# Reading a nanobody interface with a RelE/StbE toxin

Target, a RelE/StbE family addiction module toxin from Treponema pedis: MTVVLTNAAKKNLKALDKTAAKEIIKYLREIERLENPKIKGKSLKGNLSGLWRYRVMNYRILCRILEDKMIIYVIKIGHRKDVYSRIPVQV

Starting nanobody (VHH): EVQLVESGGGLVRAGGSLRLSCAASLRTDDNFMFDMGWFRQDPGKEREFVAAIDWNNGRTSYPDSVKGRFTISKDNARNAVYLQMNNLKPEDTAVYYCAVEVIDFRLLGWQYYWGQGTQVTVSS

The two are predicted to dock like this:
């Protein structure tokens, strides 16, 4: 699978502390190597249905996994207290 | 590929001052600078950390050997850092290297880039 950061996710990473940003990048690299990216993380429900969530320390990574294209779009990265608000609409 | 251009080195008497400059040529949307700073090296010795600045929040770091005498600053518009060196001592004689840590969002990795160095010589 290929991990692709949206412009919003890149902006989120640029705003994080260096240590947190490095741990998140390291985690995403590990996800990229998995044959099944869904062995980690959880699906989201309700109004967030269709999104996948990973956890790194106090941070959350919100993704859309497009299995037919072999792409994991990272759409938002943020602290667990803030990440579920104001999620960017992609289409 | 990041290129670093250092300048401002030279010969100065003990107690004097110098200001080093380093500009980074980094121009892609998939790259982001984290730390930028300075190291120094005498021939035959390991490189010694001198100063660093966090590119985002501007926090600085110094070893005790230069704390209070050296000040690092940055210029976001020029992708540059400066090292103001005051009260220079003969022990500060070294080649000074600029360094930057860069994240590559496409490759999901990070790397340090180094300049070619500038000589600082402090005479008695």
């Amino acid at each position: 699978m290929t991990v692709v950061l949206t412009n919003a996710a890149k902006k989120n990473l640029k705003a994080l502390d260096k240590t947190a940003a490095k741990e998140i990048i390291k985690y995403l690299r590990e996800i990229e190597r998995l044959e099944n990216p869904k062995i980690k993380g959880k699906s989201l429900k309700g109004n967030l249905s269709g999104l996948w969530r990973y956890r790194v320390m106090n941070y959350r990574i919100l993704c859309r996994i497009l299995e037919d294209k072999m792409i994991i779009y990272v759409i938002k990265i943020g602290h667990r207290k803030d990440v579920y608000s104001r999620i960017p609409v992609q289409v | 590929e990041v290129q670093l251009v250092e300048s401002g080195g030279g010969l100065v008497r003990a107690g004097g001052s110098l200001r080093l400059s380093c500009a980074a040529s980094l121009r892609t949307d998939d790259n982001f600078m984290f730390d930028m700073g300075w190291f120094r090296q005498d021939p035959g010795k390991e490189r010694e950390f001198v100063a660093a600045i966090d590119w985002n929040n501007g926090r600085t770091s110094y070893p005790d050997s230069v704390k209070g005498r050296f000040t690092i600053s940055k210029d976001n518009a020029r992708n540059a850092v400066y090292l103001q060196m005051n009260n220079l001592k003969p022990e500060d004689t070294a080649v000074y290297y600029c360094a930057v840590e860069v994240i590559d969002f496409r490759l999901l990795g990070w790397q340090y880039y180094w300049g070619q160095g500038t000589q600082v010589t402090v005479s008695s």

The site combines target strand residues V3 and L5 with a helical stretch from K10 to E32. It offers hydrophobic side chains (V3, L5, L13, A21, I25, L28) among many positive ones (K10, K14, K18, K22, K26, R29). Numbering is sequential along each chain, with no antibody scheme applied.

In the starting binder, CDR1 residues F32 and F34 rest against the helix, while D30 and D35 form salt bridges with target K10 and K18. N56 in CDR2 hydrogen-bonds to the target backbone. CDR3 supplies the acidic E101 and the hydrophobic F105, L108 and W110.

All structures and outcomes here come from prediction, and no binding has been measured. Mutations are always in the binder, and each mutant is built on and compared with the reference, the best design so far.

## Mutant 1

With L108H, G109W and W110D, the modelled interface deteriorates sharply. In the reference, binder L108 packs against target V3, I25, L28 and R29, and W110 against K22 and I25. The mutant has no reliable pose. Making both residues more polar plausibly removes hydrophobic anchors, though the added bulk at 109 may also contribute.

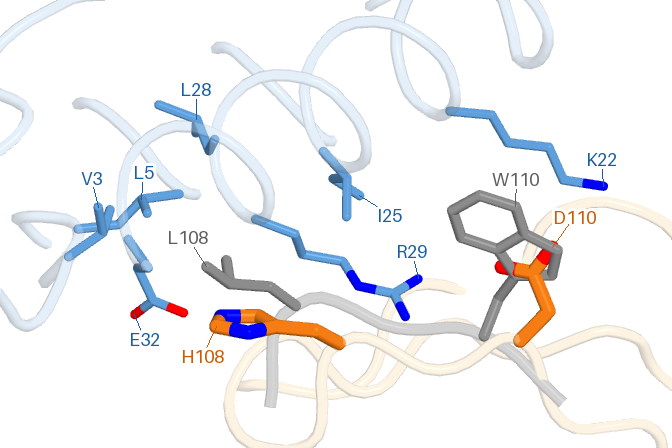
L108H and W110D near target V3, K22, I25, L28 and R29, with old side chains gray, new ones orange and target residues blue. Each close-up shows one of several predicted models, with close polar atoms joined by dashes; the description keeps to bonds found in a majority of the models.

## Mutant 2

D30E, D35G and L108Y are strongly disfavored by the calculation. Again the binder cannot be placed with confidence. Glycine cannot keep binder D35's salt bridge to target K18, tyrosine may be too large for the leucine's place, and glutamate lengthens the acid facing K10. Their separate effects are unknown.

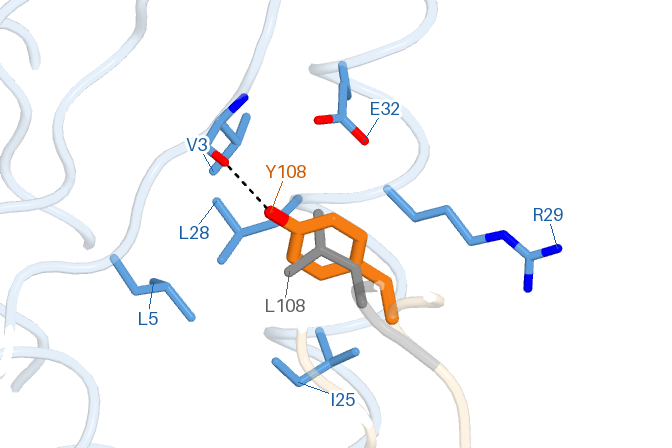
L108Y beside target V3, L5, I25, L28 and R29.

## Mutant 3

F32W, G109T and Y112L together are predicted to strengthen binding. Binder F32 lay against target K14 alone, whereas the larger tryptophan also covers L13. T109 only grazes I25 and R29, as glycine did, and position 112 has no lasting target contact in either form. Elsewhere, binder L108 gains target L5 and W110 loses I25.

The wider ring is a plausible source of the gain, but it is not tested alone. This mutant becomes the reference.

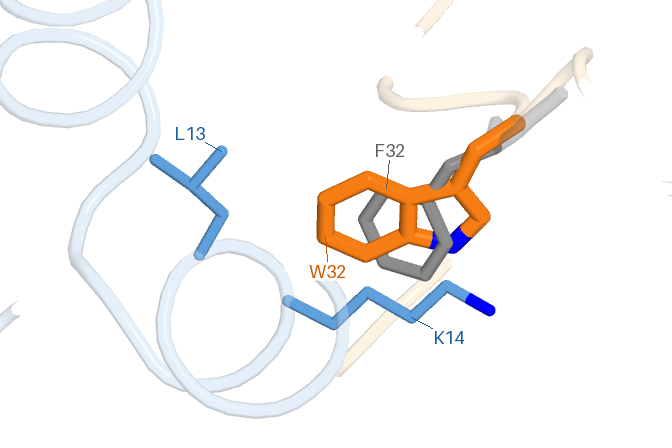
F32W beside target L13 and K14.

## Mutant 4

The pair D30N and F105L is inferior by the score. Binder F105 spans target L5, K10, L13 and K14, while leucine reaches only the first two. N30 hydrogen-bonds to K10, which the aspartate scarcely touches in this reference, but gives up a negative charge. Binder F34, D35 and W110 also lose some packing, and these losses may outweigh new contacts with target A21 and I25.

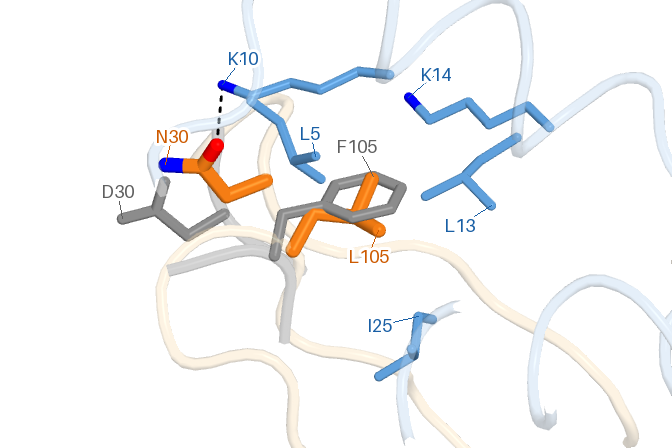
F105L and D30N with target L5, K10, L13, K14 and I25.

## Mutant 5

E101Y with W110E is predicted to weaken binding greatly. Binder E101 forms a salt bridge with target K22, a residue that the tyrosine hardly meets. E110 still lies against K22, but with much less nonpolar surface than tryptophan. The pose shifts, and packing on target L5, K18 and A21 is reduced. Moving the acid from 101 to 110 apparently fails to replace the original arrangement.

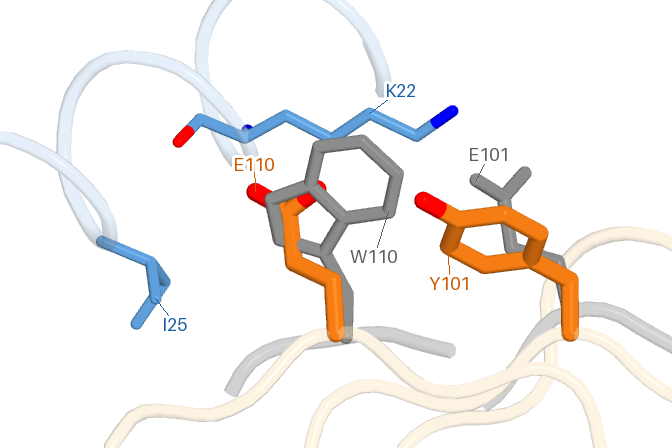
W110E and E101Y near target K22 and I25.

## Mutant 6

F34L, F105L and T109E improve the modelled interface. Binder L34 keeps target K18 but releases A21, which W32 now covers. L105 again gives up L13 and K14, and E109 stays at the fringe of I25 and R29. Binder W110 regains I25, while L108 loses I25 and L28 and D35 no longer packs on K18.

These contacts do not readily explain the gain, although a smaller residue at 34 may let W32 settle against the helix. All three mutations enter the new reference.

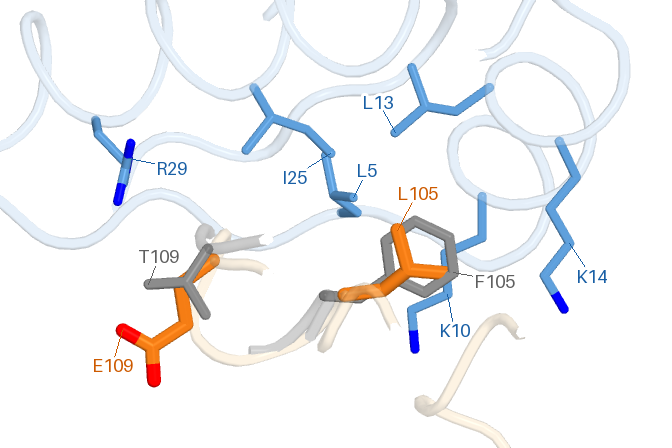
F105L and T109E with target L5, K10, L13, K14, I25 and R29.

## Mutant 7

Reverting two positions with L34F and L105F is disfavored by the calculation. Binder F105 extends to target L13, K14 and I25, and F34 contacts K18 as leucine did. However, W32 loses L13 and A21, and L108 loses its backbone hydrogen bond to R29 despite gaining packing. The aromatic rings may compete for room, so a broader contact at one position need not help the whole.

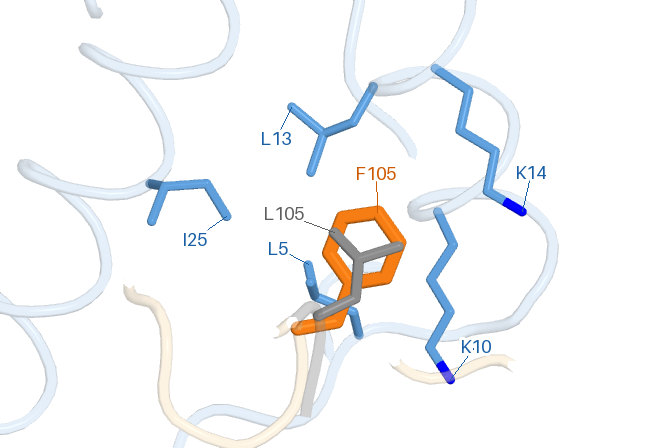
L105F among target L5, K10, L13, K14 and I25.

## Mutant 8

D30S and L105I give a mutant inferior by the score. Serine abandons the salt bridge that binder D30 makes with target K10 in this reference. Isoleucine, branched nearer the backbone than leucine, keeps L5 but trades K10 for I25. Both mutations thus withdraw from K10, a possible reason for the decline.

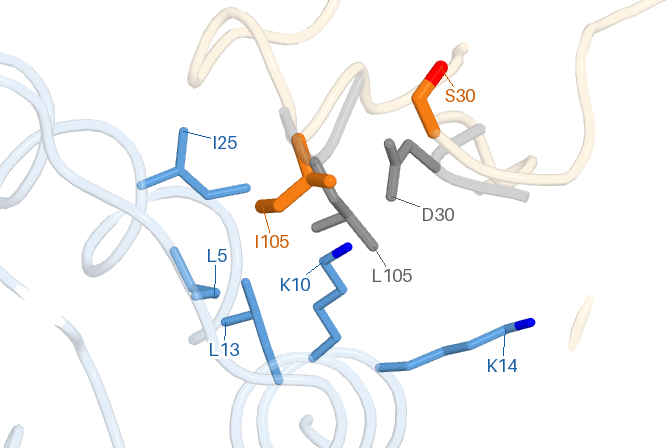
L105I and D30S with target L5, K10, L13, K14 and I25.

## Mutant 9

Under L34F, I103V and L105F, the modelled interface deteriorates. Binder V103 retains the isoleucine's contact with target I25, F105 adds L13 and K14, and F34 adds A21. As in mutant 7, W32 loses both L13 and A21, which again suggests crowding. Binder D54 also loses its salt bridge to K18, although E101 gains one.

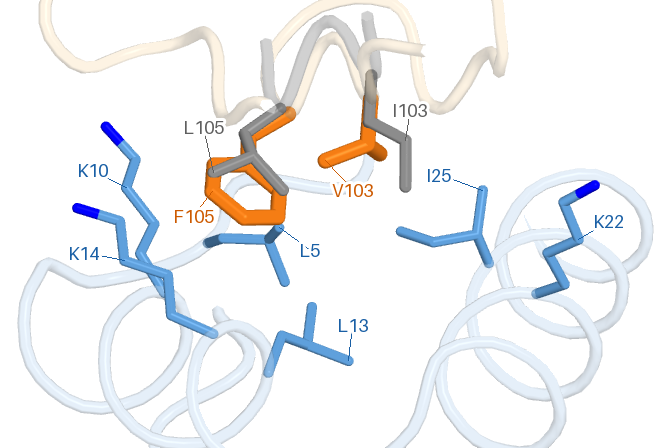
L105F and I103V with target L5, K10, L13, K14, K22 and I25.

## Mutant 10

I103Y plus E109A is predicted to weaken binding severely. No dependable pose emerges. Binder I103 sits against target I25, where a tyrosine may not fit. E109 has only marginal contact with I25 and R29, so bulk at 103 is the likelier cause, though the lost charge could matter.

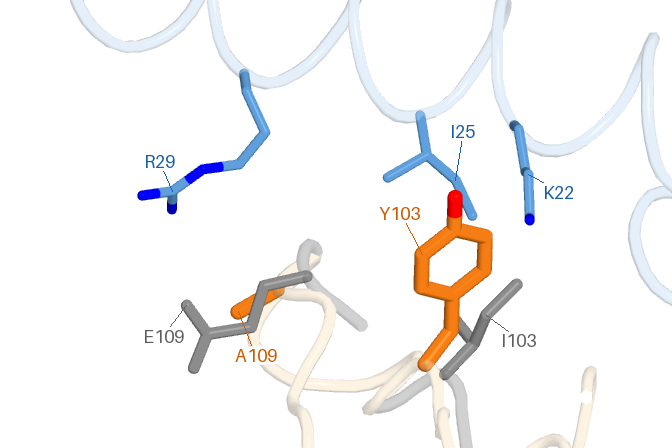
I103Y and E109A near target K22, I25 and R29.

## Mutant 11

The calculation heavily disfavors L108T with W110Q. Binder T108 still touches target V3 and L5, but loses both the packing and the backbone hydrogen bond to R29. Q110 keeps K22 and loses I25. Smaller, more polar side chains probably cover this surface poorly, and new contacts from binder L34, I103 and E109 do not compensate.

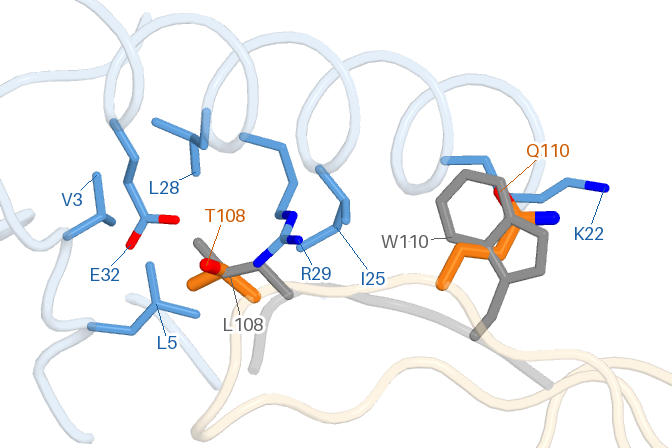
L108T and W110Q with target V3, L5, K22, I25, L28 and R29.

## Mutant 12

D30H, I103F and L108Q prove far inferior by the score. The pose is too uncertain to assign contacts. The mutations remove the acid paired with target K10, enlarge the residue against I25, and put an amide beside hydrophobic V3 and L5. Any of these could be responsible.

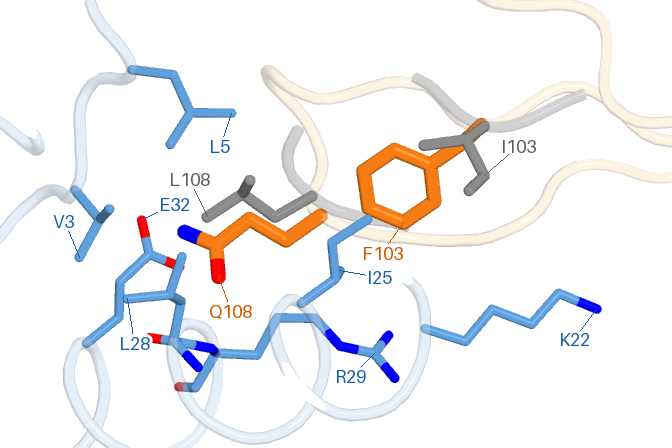
L108Q and I103F, laid onto the reference pose, near target V3, L5, I25, L28 and R29.

## Mutant 13

D54R, I103V and L105F are predicted to weaken binding. Binder D54, in CDR2, pairs with target K18. Arginine packs against that lysine but brings like charges together. V103 keeps I25, F105 broadens its contacts, and L108 loses its hydrogen bond to R29. Repulsion is a reasonable suspect, even though binder E101 picks up a salt bridge to K18.

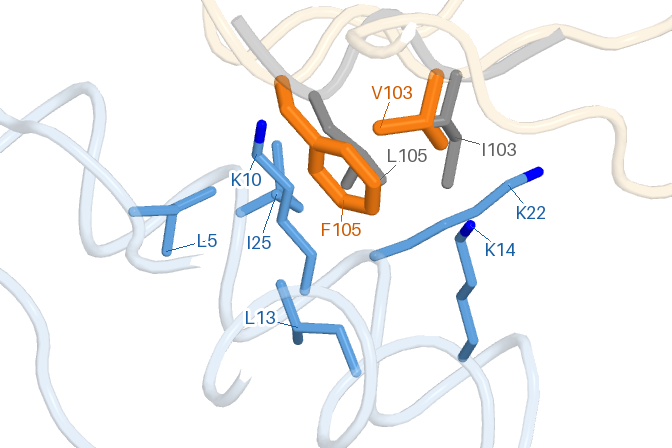
L105F and I103V with target L5, K10, L13, K14, K22 and I25.

## Mutant 14

With L34F, N56S and I103V, the modelled interface deteriorates markedly. Binder F34 touches target K22 as well as K18, and V103 stays on I25. S56 brushes K18, whereas N56 has no stable contact in the reference. Binder W110 loses I25 and L108 gains L28. Such modest changes do not account for so large a decline.

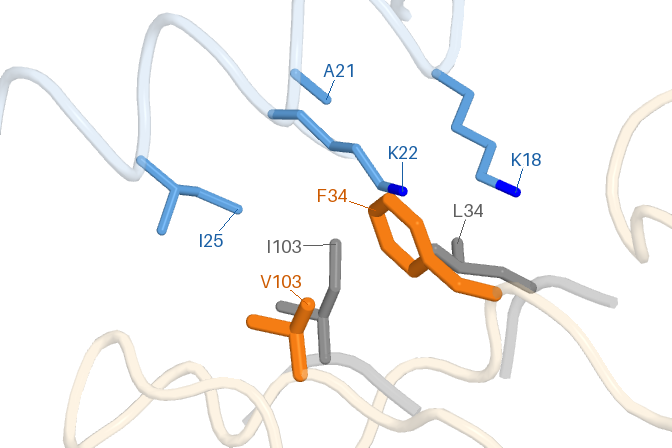
L34F and I103V near target K18, A21, K22 and I25.

## Mutant 15

D29Q and D35N are strongly disfavored by the calculation. The mutant lacks a trustworthy pose. Binder D29 only skirts target K14, but D35 forms a salt bridge with K18. Asparagine keeps roughly the same shape without the charge, so the result suggests that negative charge in CDR1 matters against this lysine-rich helix.

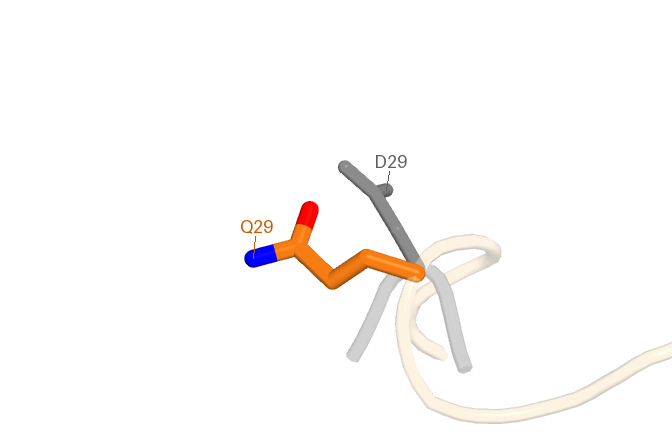
D29Q laid onto the reference pose, with no target residue near enough to draw.

## Mutant 16

The combination of L105F and E109T is superior by the score. Binder F105 adds target L13, K14 and I25 to the leucine's L5 and K10. T109 hydrogen-bonds to R29, which glutamate barely reached, while L108 loses its own bond to R29 and gains packing on L28.

Unlike in mutants 7 and 9, position 34 remains leucine and W32 keeps its contacts, which may let the larger ring at 105 pay off. This mutant becomes the reference.

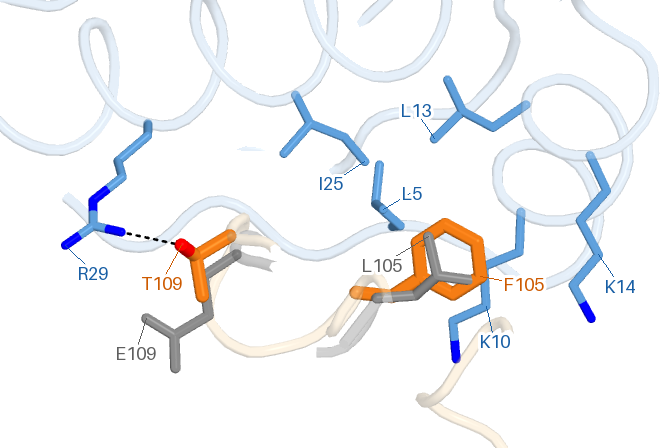
L105F and E109T with target L5, K10, L13, K14, I25 and R29.

## Mutant 17

D54R with N56S is predicted to weaken binding. Arginine again replaces the salt bridge to target K18 with a nearby positive charge, and neither residue at 56 holds a steady contact. Binder E101 gains a bridge to K18, while F105 loses I25. As in mutant 13, the charge reversal is the likely cost.

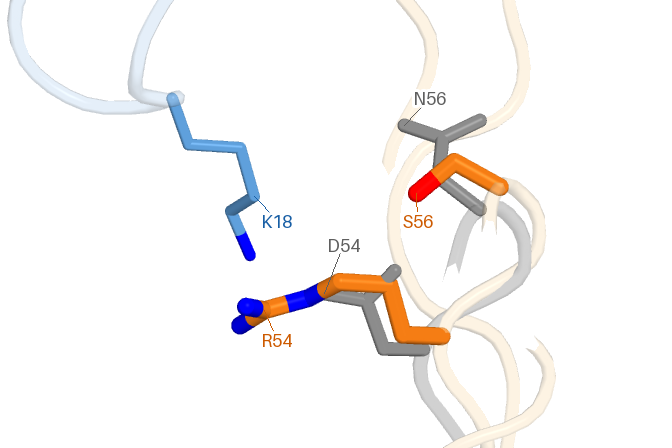
D54R and N56S near target K18.

## What the target asks of a binder

Mutant 16 is the best design overall: EVQLVESGGGLVRAGGSLRLSCAASLRTDDNWMLDMGWFRQDPGKEREFVAAIDWNNGRTSYPDSVKGRFTISKDNARNAVYLQMNNLKPEDTAVYYCAVEVIDFRLLTWQLYWGQGTQVTVSS

It carries F32W, F34L, G109T and Y112L, has a confidently predicted interface, and is far superior to the start by the score. It differs from mutant 3 only by F34L, which isolates leucine at 34 as favorable in that background.

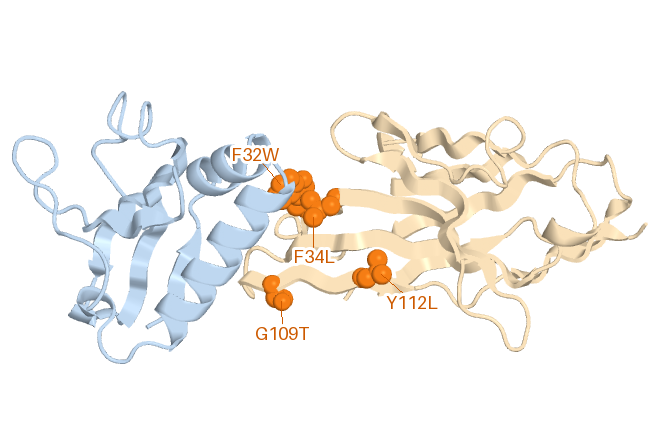
The final complex, with the target pale blue, the binder pale orange and side chains that differ from the start as orange spheres.

The predictions favor a hydrophobic CDR3: I103 on target I25, F105 across L5, K10, L13, K14 and I25, L108 in the patch around V3, L5 and L28, and W110 along K22, I25 and K26. Binder T109 adds a hydrogen bond to R29. In CDR1, they favor a broad ring at 32, covering target L13, K14 and A21, beside a compact leucine at 34.

Around this packing, they favor acids facing lysines: binder D30 with target K10, D35 and D54 with K18, and E101 with K22.

Mutants that neutralize or reverse these acids, put aromatics at 103, or place polar residues at 108 or 110 are all disfavored. Because those mutations come in groups, the recurring patterns are firmer guidance than the verdict on any single substitution.